# Notebook: an antibody Fv against a BppU N-terminal domain-containing protein

The target came from an Acidobacteriota bacterium, and the sequence used may be one domain of a larger protein. The binder was an antibody Fv, its two chains called VH and VL here and each numbered sequentially from its first residue.

Target sequence: MPAGIYNFTCDQGATFERVIEITNYDDSIVDLSGKTGRMQVRKDIESASALIELTTENNRMTFDSNAGSITLLISAADTAALQFSGIYDLEVVSSDGTVDRVLQGIFDLDENVTT

Starting binder, VH and VL: VH: QVQLQESGPGLVAPSQSLSITCTVSGFSLTSSLVNWVRQPPGKGLEWLGMINFNGLEVYNSALKSRLSISKDNSKSQVFLKMNSLHTDDTARYYCARNGEYGMDYWGQGTTVTVSS VL: DIVLTQSPASLSASVGETVTITCRASGNIYADLAWYQQKQGKSPQLLVYYANKLADGVPSRFSGSGSGTQYSLKINSLQPDDFGSYYCQHDLDETTFGGGTKLEIK

Predicted starting complex, target first:
């Protein structure tokens, strides 16, 4: 599947929560059952480490297999700890090890948020 | 060796202002987040607010109108100011660094008594 | 704002017993839940993060569990050093502590 392009805006110090609905080319719901996900936000392509990582294993990403949706969640404390905007991709990993990059784009950190 | 140490006035009269300084060592305020937490005698913990590496301030919404948090990165100091004190503001005041997983380093706290 | 309600407010137990302390959130906090221990006269210390992960140096007789709005801290084989207060905390939105549980060792 070709990765969709989507830009997120994250208000520093506020809870970041986004629900992403993923569909196949035929508009059918993507089967997320038994799959895991990871999203890495990096300052640039060359960076060795992520600014933040969202995975199905660290409570920052949740799959709803019936809806074909992915919920991204970053706590207010963790968004307050982010220093930089970045670029990201979001990958879904099947049990056989197949990696599908389903989204990519800009993760824009808005530092002018009053909370 | 990460350390935080609070320094405050001890005794303050009602209606006056409280000022507490948190002096940190072993880490930089330019890459860290510091919380303020208080504990009234015999009671639980109450989060007051925080300041991040960029100077973003977030406050307990119930206390926001009376609180001000600031820092001086070059002096490794974080400041808490609370206006319009009540006797209910009597508490032990802590500063705590926010690490990757939570408030991993705490100062010893300083007791502030608000009394005539 | 999501509030945390701890129970019991206090409990007494003997050395060697197993106790469970609960924390209820007024809304889903997605396992963004920490437990802190405060020994008598000391500053709080992080015990558990993400509901069930032990902080470094915490003995394995401590364990956290839960999801959604219901969370627990379990202490197996109580030791005399476990006396003190325990607080749950979330920071999903505004950082909030539970009311605390005072554990008295008999």
């Amino acid at each position: 599947m070709p990765a969709g392009i989507y830009n997120f805006t994250c208000d520093q110090g506020a809870t970041f929560e986004r629900v992403i609905e993923i569909t196949n080319y035929d508009d059918s719901i993507v089967d997320l059952s038994g799959k895991t996900g990871r999203m890495q936000v990096r300052k640039d392509i060359e960076s060795a480490s992520a600014l933040i990582e969202l995975t199905t294993e660290n409570n920052r990403m949740t799959f709803d297999s019936n809806a074909g949706s992915i919920t991204l969640l970053i706590s207010a404390a963790d968004t307050a700890a982010l220093q930089f905007s970045g670029i990201y991709d979001l990958e879904v990993v099947s049990s056989d090890g197949t990696v599908d990059r389903v989204l990519q784009g800009i993760f824009d950190l808005d530092e002018n948020v009053t909370t | 060796q990460v350390q935080l140490q609070e320094s405050g006035p001890g005794l303050v009269a009602p209606s006056q202002s409280l000022s507490i300084t948190c002096t940190v060592s072993g880490f930089s305020l330019t890459s860290s987040l510091v919380n303020w937490v208080r504990q009234p005698p015999g009671k639980g913990l109450e989060w007051l607010g925080m300041i991040n590496f960029n100077g973003l301030e977030v406050y307990n919404s119930a206390l926001k109108s009376r609180l001000s948090i600031s820092k001086d990165n070059s002096k490794s100091q974080v400041f808490l100011k609370m206006n319009s004190l009540h006797t209910d503001d009597t508490a032990r005041y802590y500063c705590a660094r926010n690490g990757e997983y939570g408030m991993d380093y705490w100062g010893q706290g300083t007791t502030v008594t608000v009394s005539s | 704002d999501i509030v945390l309600t701890q129970s019991p407010a206090s409990l007494s137990a003997s050395v060697g017993e197993t106790v469970t302390i609960t924390c209820r959130a007024s809304g889903n906090i997605y396992a963004d839940l920490a437990w802190y221990q405060q020994k008598q006269g000391k500053s709080p210390q992080l015990l558990v993060y993400y509901a069930n992960k032990l902080a470094d140096g915490v003995p394995s007789r401590f364990s956290g569990s839960g999801s959604g709005t219901q969370y627990s801290l379990k202490i197996n084989s109580l030791q005399p050093d476990d006396f003190g207060s325990y607080y749950c905390q979330h920071d999903l939105d505004e950082t909030t502590f539970g009311g605390g549980t005072k554990l008295e060792i008999k």

All of this is in silico: structures and outcomes alike are a model's predictions, and nothing was measured.

## The site

The binder sat over a small, alanine-rich helical patch of the target (Ala76, Ala77, Asp78, Ala80, Ala81), flanked by strand residue Leu73 and by loops carrying Gln12, Thr15, Arg60, Leu82 and Gln83. In the starting model, VH covered Ala80, Ala81 and the Gln12 and Gln83 loops. VL covered Leu73, Thr15, Ala76, Ala77 and Arg60. Each candidate below was built on the current lead.

## The CDR-H2 tip and the VL loops

The first candidate carried one mutation, F53H in VH. Phe53 lay against target Ala81, Leu82 and Gln83. Checked F53H in silico; it looks like a large binder upgrade, and it became the current lead. His53 still touched Ala81 and Gln83 and added a hydrogen bond to the backbone of Leu82. Nearby, the backbone of VH Ser31 bonded to Gln83, and VH Asn52 bonded to Gln12. The likely gain is polarity: histidine can hydrogen-bond where phenylalanine's side chain cannot.

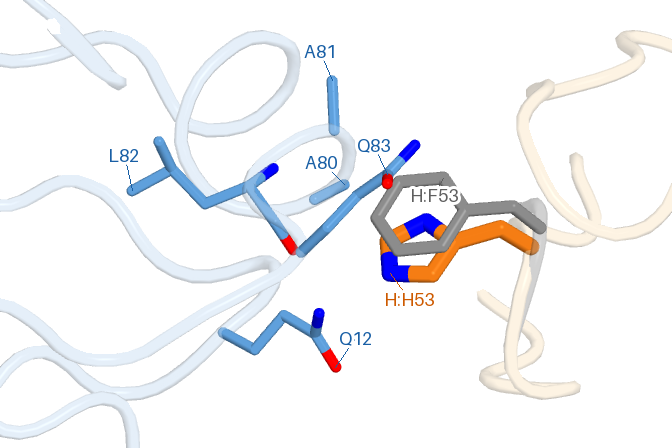
Close-up of VH F53H, old side chain gray, new one orange, with target Gln12, Ala80, Ala81, Leu82 and Gln83 in blue. These views use one predicted model apiece and draw its polar contacts as dashes; the text follows the consensus of the predictions, so the two can differ.

The next candidate paired two VL mutations, Y50V and L92F. Tyr50 hydrogen-bonded to target Arg60. Leu92 packed against Thr15, Leu73 and Ser75, while its backbone bonded to Thr15 and Ala76. With both introduced, the predicted affinity of the binder for the target fell, and the lead stayed. Val50 made no steady contact, whereas Phe92 kept all of Leu92's. VH also lost Leu33's packing on Ala81 and a bond from Asn54 to Glu111. Losing the Tyr50 hydroxyl probably contributed, but the pair was not separated.

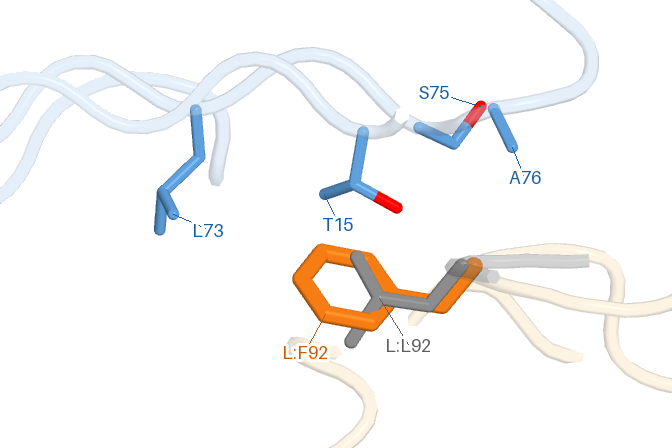
Close-up of VL L92F with target Thr15, Leu73, Ser75 and Ala76.

## CDR-H3 and the middle of the interface

Two VH mutations came together next: L56V and N98R. Leu56 packed on target Gln12; Asn98 only grazed Ala77. Regarding the target, this variant was predicted to be a better binder than the current lead, and it took over. Val56 touched Gln12, Glu111 and Val113. Arg98 packed on Ala77 and formed a salt bridge with Asp78. His53 gained a bond to Gln83 but lost Ala81, and Asn52 exchanged its bond to Gln12 for packing on Ala80. The opposite charges of Arg98 and Asp78 plausibly helped, though the shares of the two mutations remain unknown.

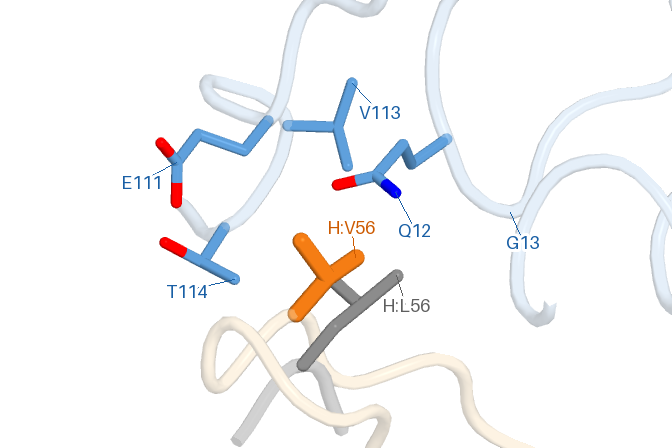
Close-up of VH L56V with target Gln12, Gly13, Glu111, Val113 and Thr114.

Another pair spanned both chains: M50W in VH and L92Y in VL. Met50 packed on target Ala80; Leu92 still held Leu73 and Ser75, with backbone bonds to Thr15 and Ala76. Entry: M50W with L92Y, binder against the target, a large predicted regression from the current lead, which was kept. The model could not place either new side chain reliably, so no contacts can be read. Both are bulky aromatics, and size may have been the problem, but that is a guess.

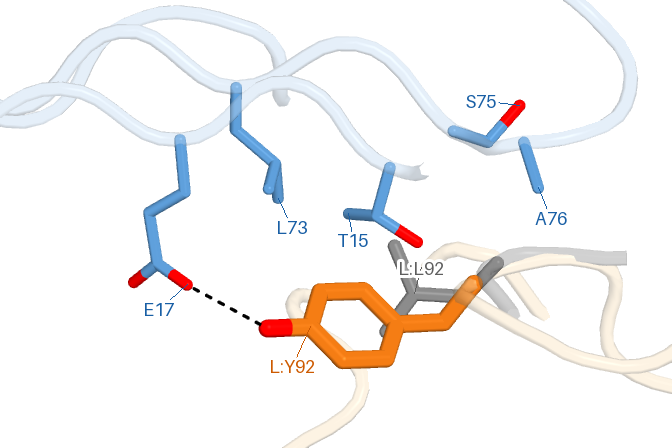
Close-up of VL L92Y with target Thr15, Glu17, Leu73, Ser75 and Ala76.

Then came S32N in VH, at a serine with no steady target contact. Checked S32N in silico; it looks like a wash, and the lead did not change. Asn32 made no steady contact either, and the only listed loss was Asn52's packing on Ala80. A position this detached probably has little influence.

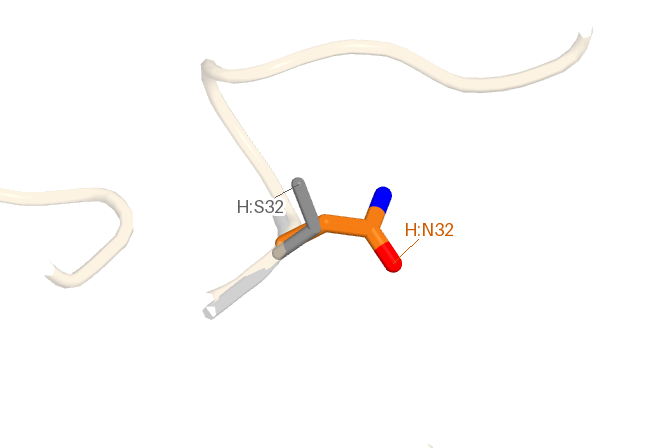
Close-up of VH S32N, with no target residue close enough to be drawn.

## CDR-L1 over the strand and helix

D32N in VL followed. Asp32 only brushed target Ser75. With D32N introduced, the predicted affinity of the binder for the target rose, and this became the current lead. Asn32 lay near both Ser75 and Asp78, and VL Tyr50 gained a hydrogen bond to Asp78, while VH Asn52 lost its packing on Ala80. Removing a negative charge close to the target's own Asp78 likely eased repulsion.

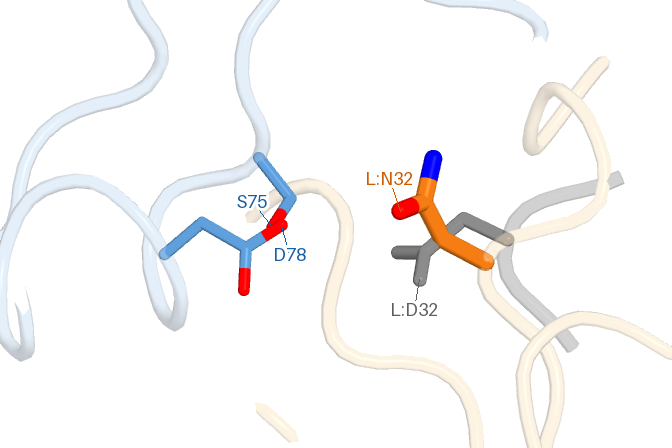
Close-up of VL D32N with target Ser75 and Asp78.

Y30L in VL was tried alone. Tyr30 packed on target Leu73. Regarding the target, the Y30L variant was predicted to be a worse binder than the current lead, so it was dropped. Leu30 still packed on Leu73, so the contact list does not explain the drop; the smaller, non-aromatic side chain may simply cover less.

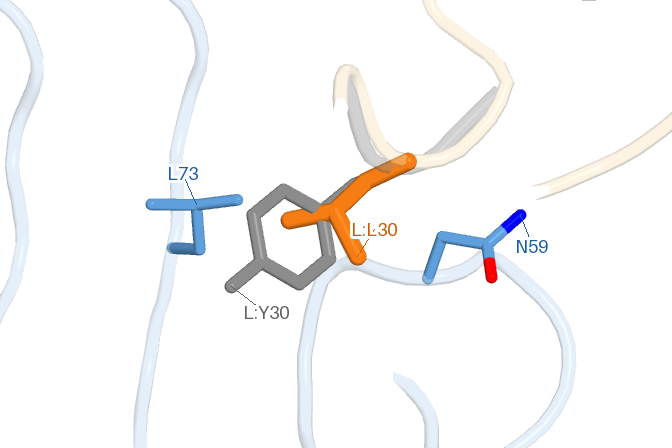
Close-up of VL Y30L with target Asn59 and Leu73.

The next candidate joined E57R in VH to N32T in VL. Glu57 had no steady target contact, and Asn32 lightly approached Ser75 and Asp78. Entry: E57R with N32T, binder against the target, a large predicted regression from the current lead, which stayed. Arg57 remained without steady contact, while Thr32 packed on Ser75. Nothing in these contacts accounts for so large a loss, and the two mutations were not separated.

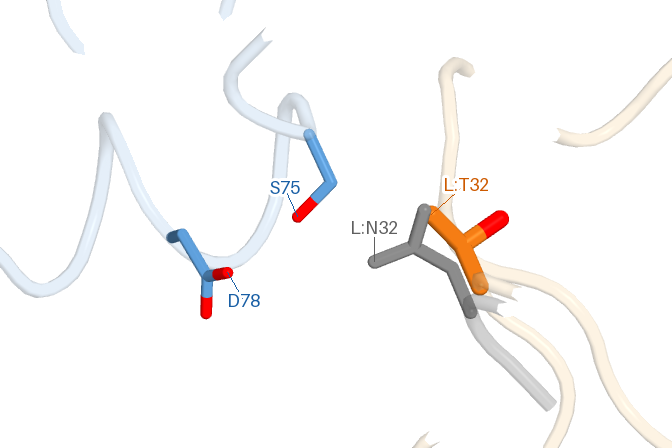
Close-up of VL N32T with target Ser75 and Asp78.

## The Gln12 edge and VL position 93

V56G in VH was combined with D93S in VL. Val56 packed on target Gln12; Asp93 barely met Thr15 and Ala76. Checked V56G with D93S in silico; the pair looks like a large binder downgrade, and the lead held. Gly56 made no steady contact, and Ser93 grazed the same two residues. His53 regained Ala81 but lost its bond to Gln83, Asn54 lost its packing on Glu111, and Tyr50 lost its bond to Asp78. Glycine has no side chain with which to cover Gln12, a probable part of the loss.

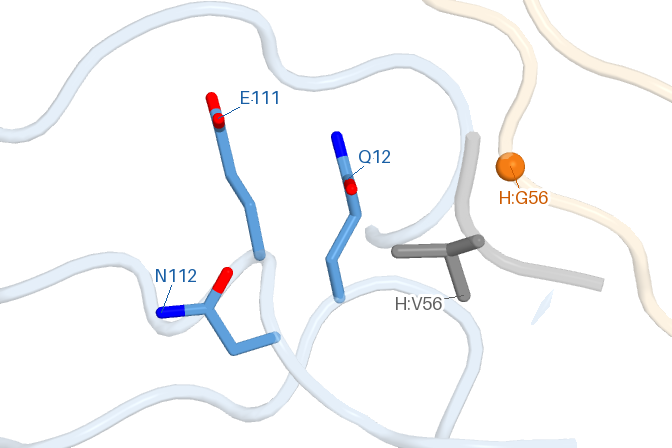
Close-up of VH V56G with target Gln12, Glu111 and Asn112.

D93S in VL was then tested by itself, from the same light touch on Thr15 and Ala76. With D93S introduced, the predicted affinity of the binder for the target held steady, and the lead was unchanged. Ser93 made the same faint contacts. This points to V56G, alone or in combination, as the source of the previous drop.

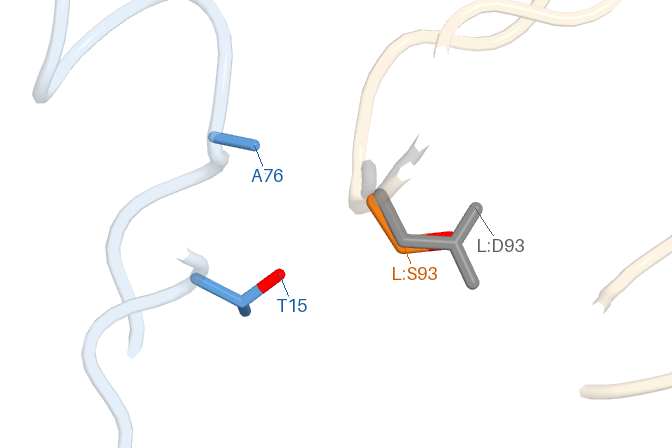
Close-up of VL D93S with target Thr15 and Ala76.

V56P in VH revisited the valine on target Gln12. Regarding the target, the V56P variant was predicted to be a far worse binder than the current lead, and it was set aside. Pro56 packed on Val113 instead. His53 bonded to Gln12 and touched Ala81 but lost its bond to Gln83, and Asn54 again lost Glu111. As with glycine, losing the residue 56 contact on Gln12 likely mattered.

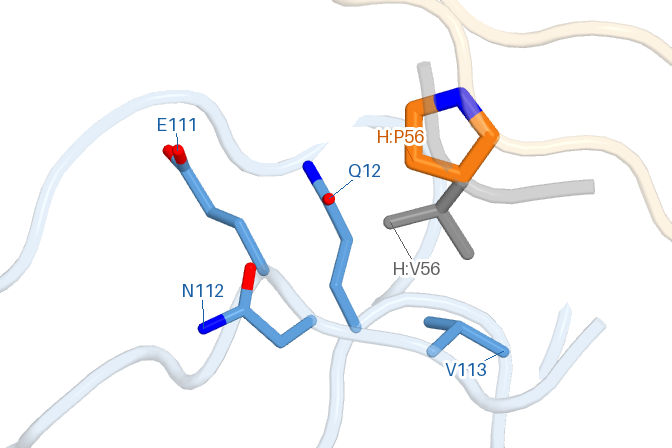
Close-up of VH V56P with target Gln12, Glu111, Asn112 and Val113.

## The CDR-H2 floor and the VL loops again

N52Q in VH was paired with Y30L in VL. Asn52 hydrogen-bonded to the backbone of target Ala80, and Tyr30 packed on Leu73. Entry: N52Q with Y30L, binder against the target, a large predicted regression from the current lead, which remained. Neither new side chain could be placed with confidence. Y30L alone had fallen less, so the longer Gln52 probably added harm.

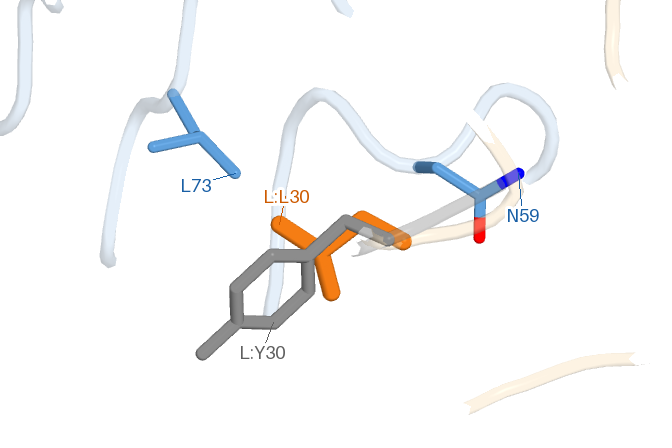
VL Y30L laid onto the earlier design's pose, with target Asn59 and Leu73.

V58F in VH enlarged a valine that packed on target Gly13. Checked V58F in silico; it looks like a large binder downgrade, and the lead was retained. Phe58 touched Gly13 and Ala80, and His53 reached Ala81. In exchange, Met50 lost Ala80, and the bonds from His53 and the Ser31 backbone to Gln83 disappeared. The larger ring probably crowded its neighbors.

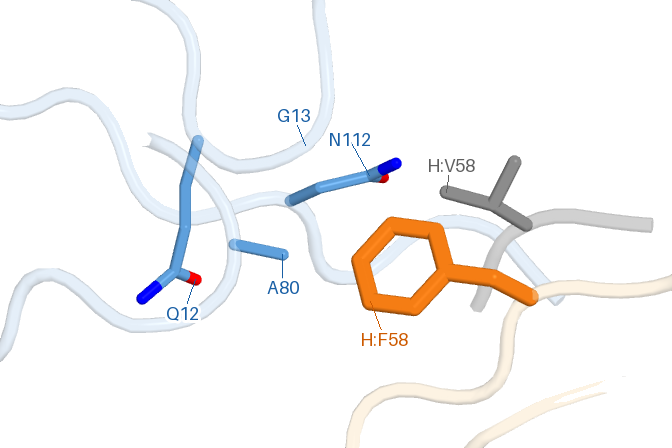
Close-up of VH V58F with target Gln12, Gly13, Ala80 and Asn112.

D91N in VL changed an aspartate that packed on target Ala77 and shared a backbone-to-backbone hydrogen bond with it. With D91N introduced, the predicted affinity of the binder for the target fell sharply, and the lead stood. The binder shifted on the target, leaving Asn91 without steady contact. VH lost Leu33's packing on Ala81 and both bonds to Gln83. The contacts show what was lost, but not why so similar a side chain caused the shift.

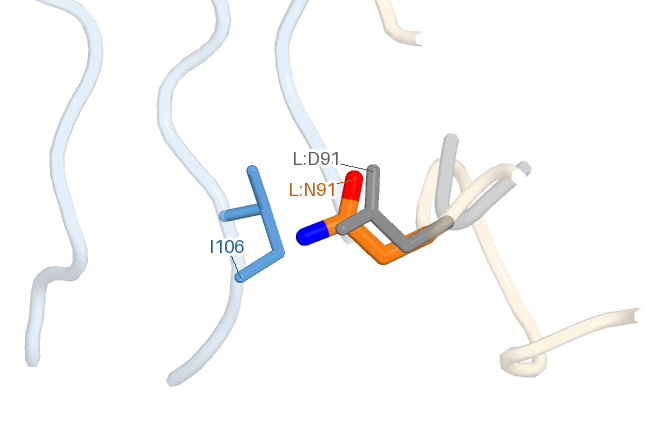
Close-up of VL D91N, the old binder laid onto the new pose, with target Ile106.

Y50F and L92I, both in VL, were tried together. Tyr50 bonded to target Arg60 and Asp78; Leu92 packed on Leu73 and Ser75, with backbone bonds to Thr15 and Ala76. Regarding the target, this variant was predicted to be a worse binder than the current lead, and it was not carried forward. Phe50 only skimmed Arg60 and Asp78, while Ile92 kept every listed contact. The missing hydroxyl is the likelier cause, though the pair was never split.

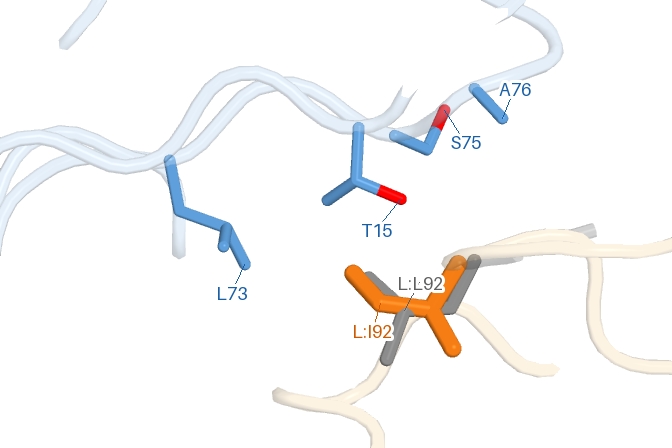
Close-up of VL L92I with target Thr15, Leu73, Ser75 and Ala76.

## The overall best and what this target wants

The best design was the lead set by D32N. It carried F53H, L56V and N98R in VH and D32N in VL, and was predicted to be a far better binder than the start.

Final binder, VH and VL: VH: QVQLQESGPGLVAPSQSLSITCTVSGFSLTSSLVNWVRQPPGKGLEWLGMINHNGVEVYNSALKSRLSISKDNSKSQVFLKMNSLHTDDTARYYCARRGEYGMDYWGQGTTVTVSS VL: DIVLTQSPASLSASVGETVTITCRASGNIYANLAWYQQKQGKSPQLLVYYANKLADGVPSRFSGSGSGTQYSLKINSLQPDDFGSYYCQHDLDETTFGGGTKLEIK

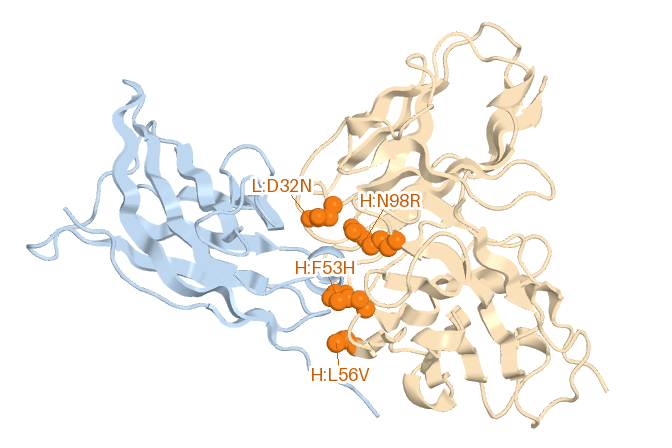
The whole final complex, target pale blue and binder pale orange, with side chains that differ from the start as orange spheres.

The predictions favor a polar, hydrogen-bonding side chain at VH 53, where histidine meets Leu82 and Gln83. At VH 56 they favor a compact hydrophobic residue that covers Gln12; glycine and proline are best avoided. VH 58 suits valine better than phenylalanine. Asn52 is worth keeping for its bond to Ala80, though its one replacement came with a second mutation. Arg98 opposite Asp78 looks useful, with the same reservation.

On VL, they favor Tyr50 for its hydroxyl, Tyr30 over leucine against Leu73, and Asp91 beside Ala77. Asparagine at 32 fits better than aspartate, since extra negative charge near Asp78 is probably unwelcome. Leu92 is a sensible default, but each of its replacements had a partner, so its own weight is unproven. VH 32 and VL 93 tolerated the single mutations tried and look like minor positions.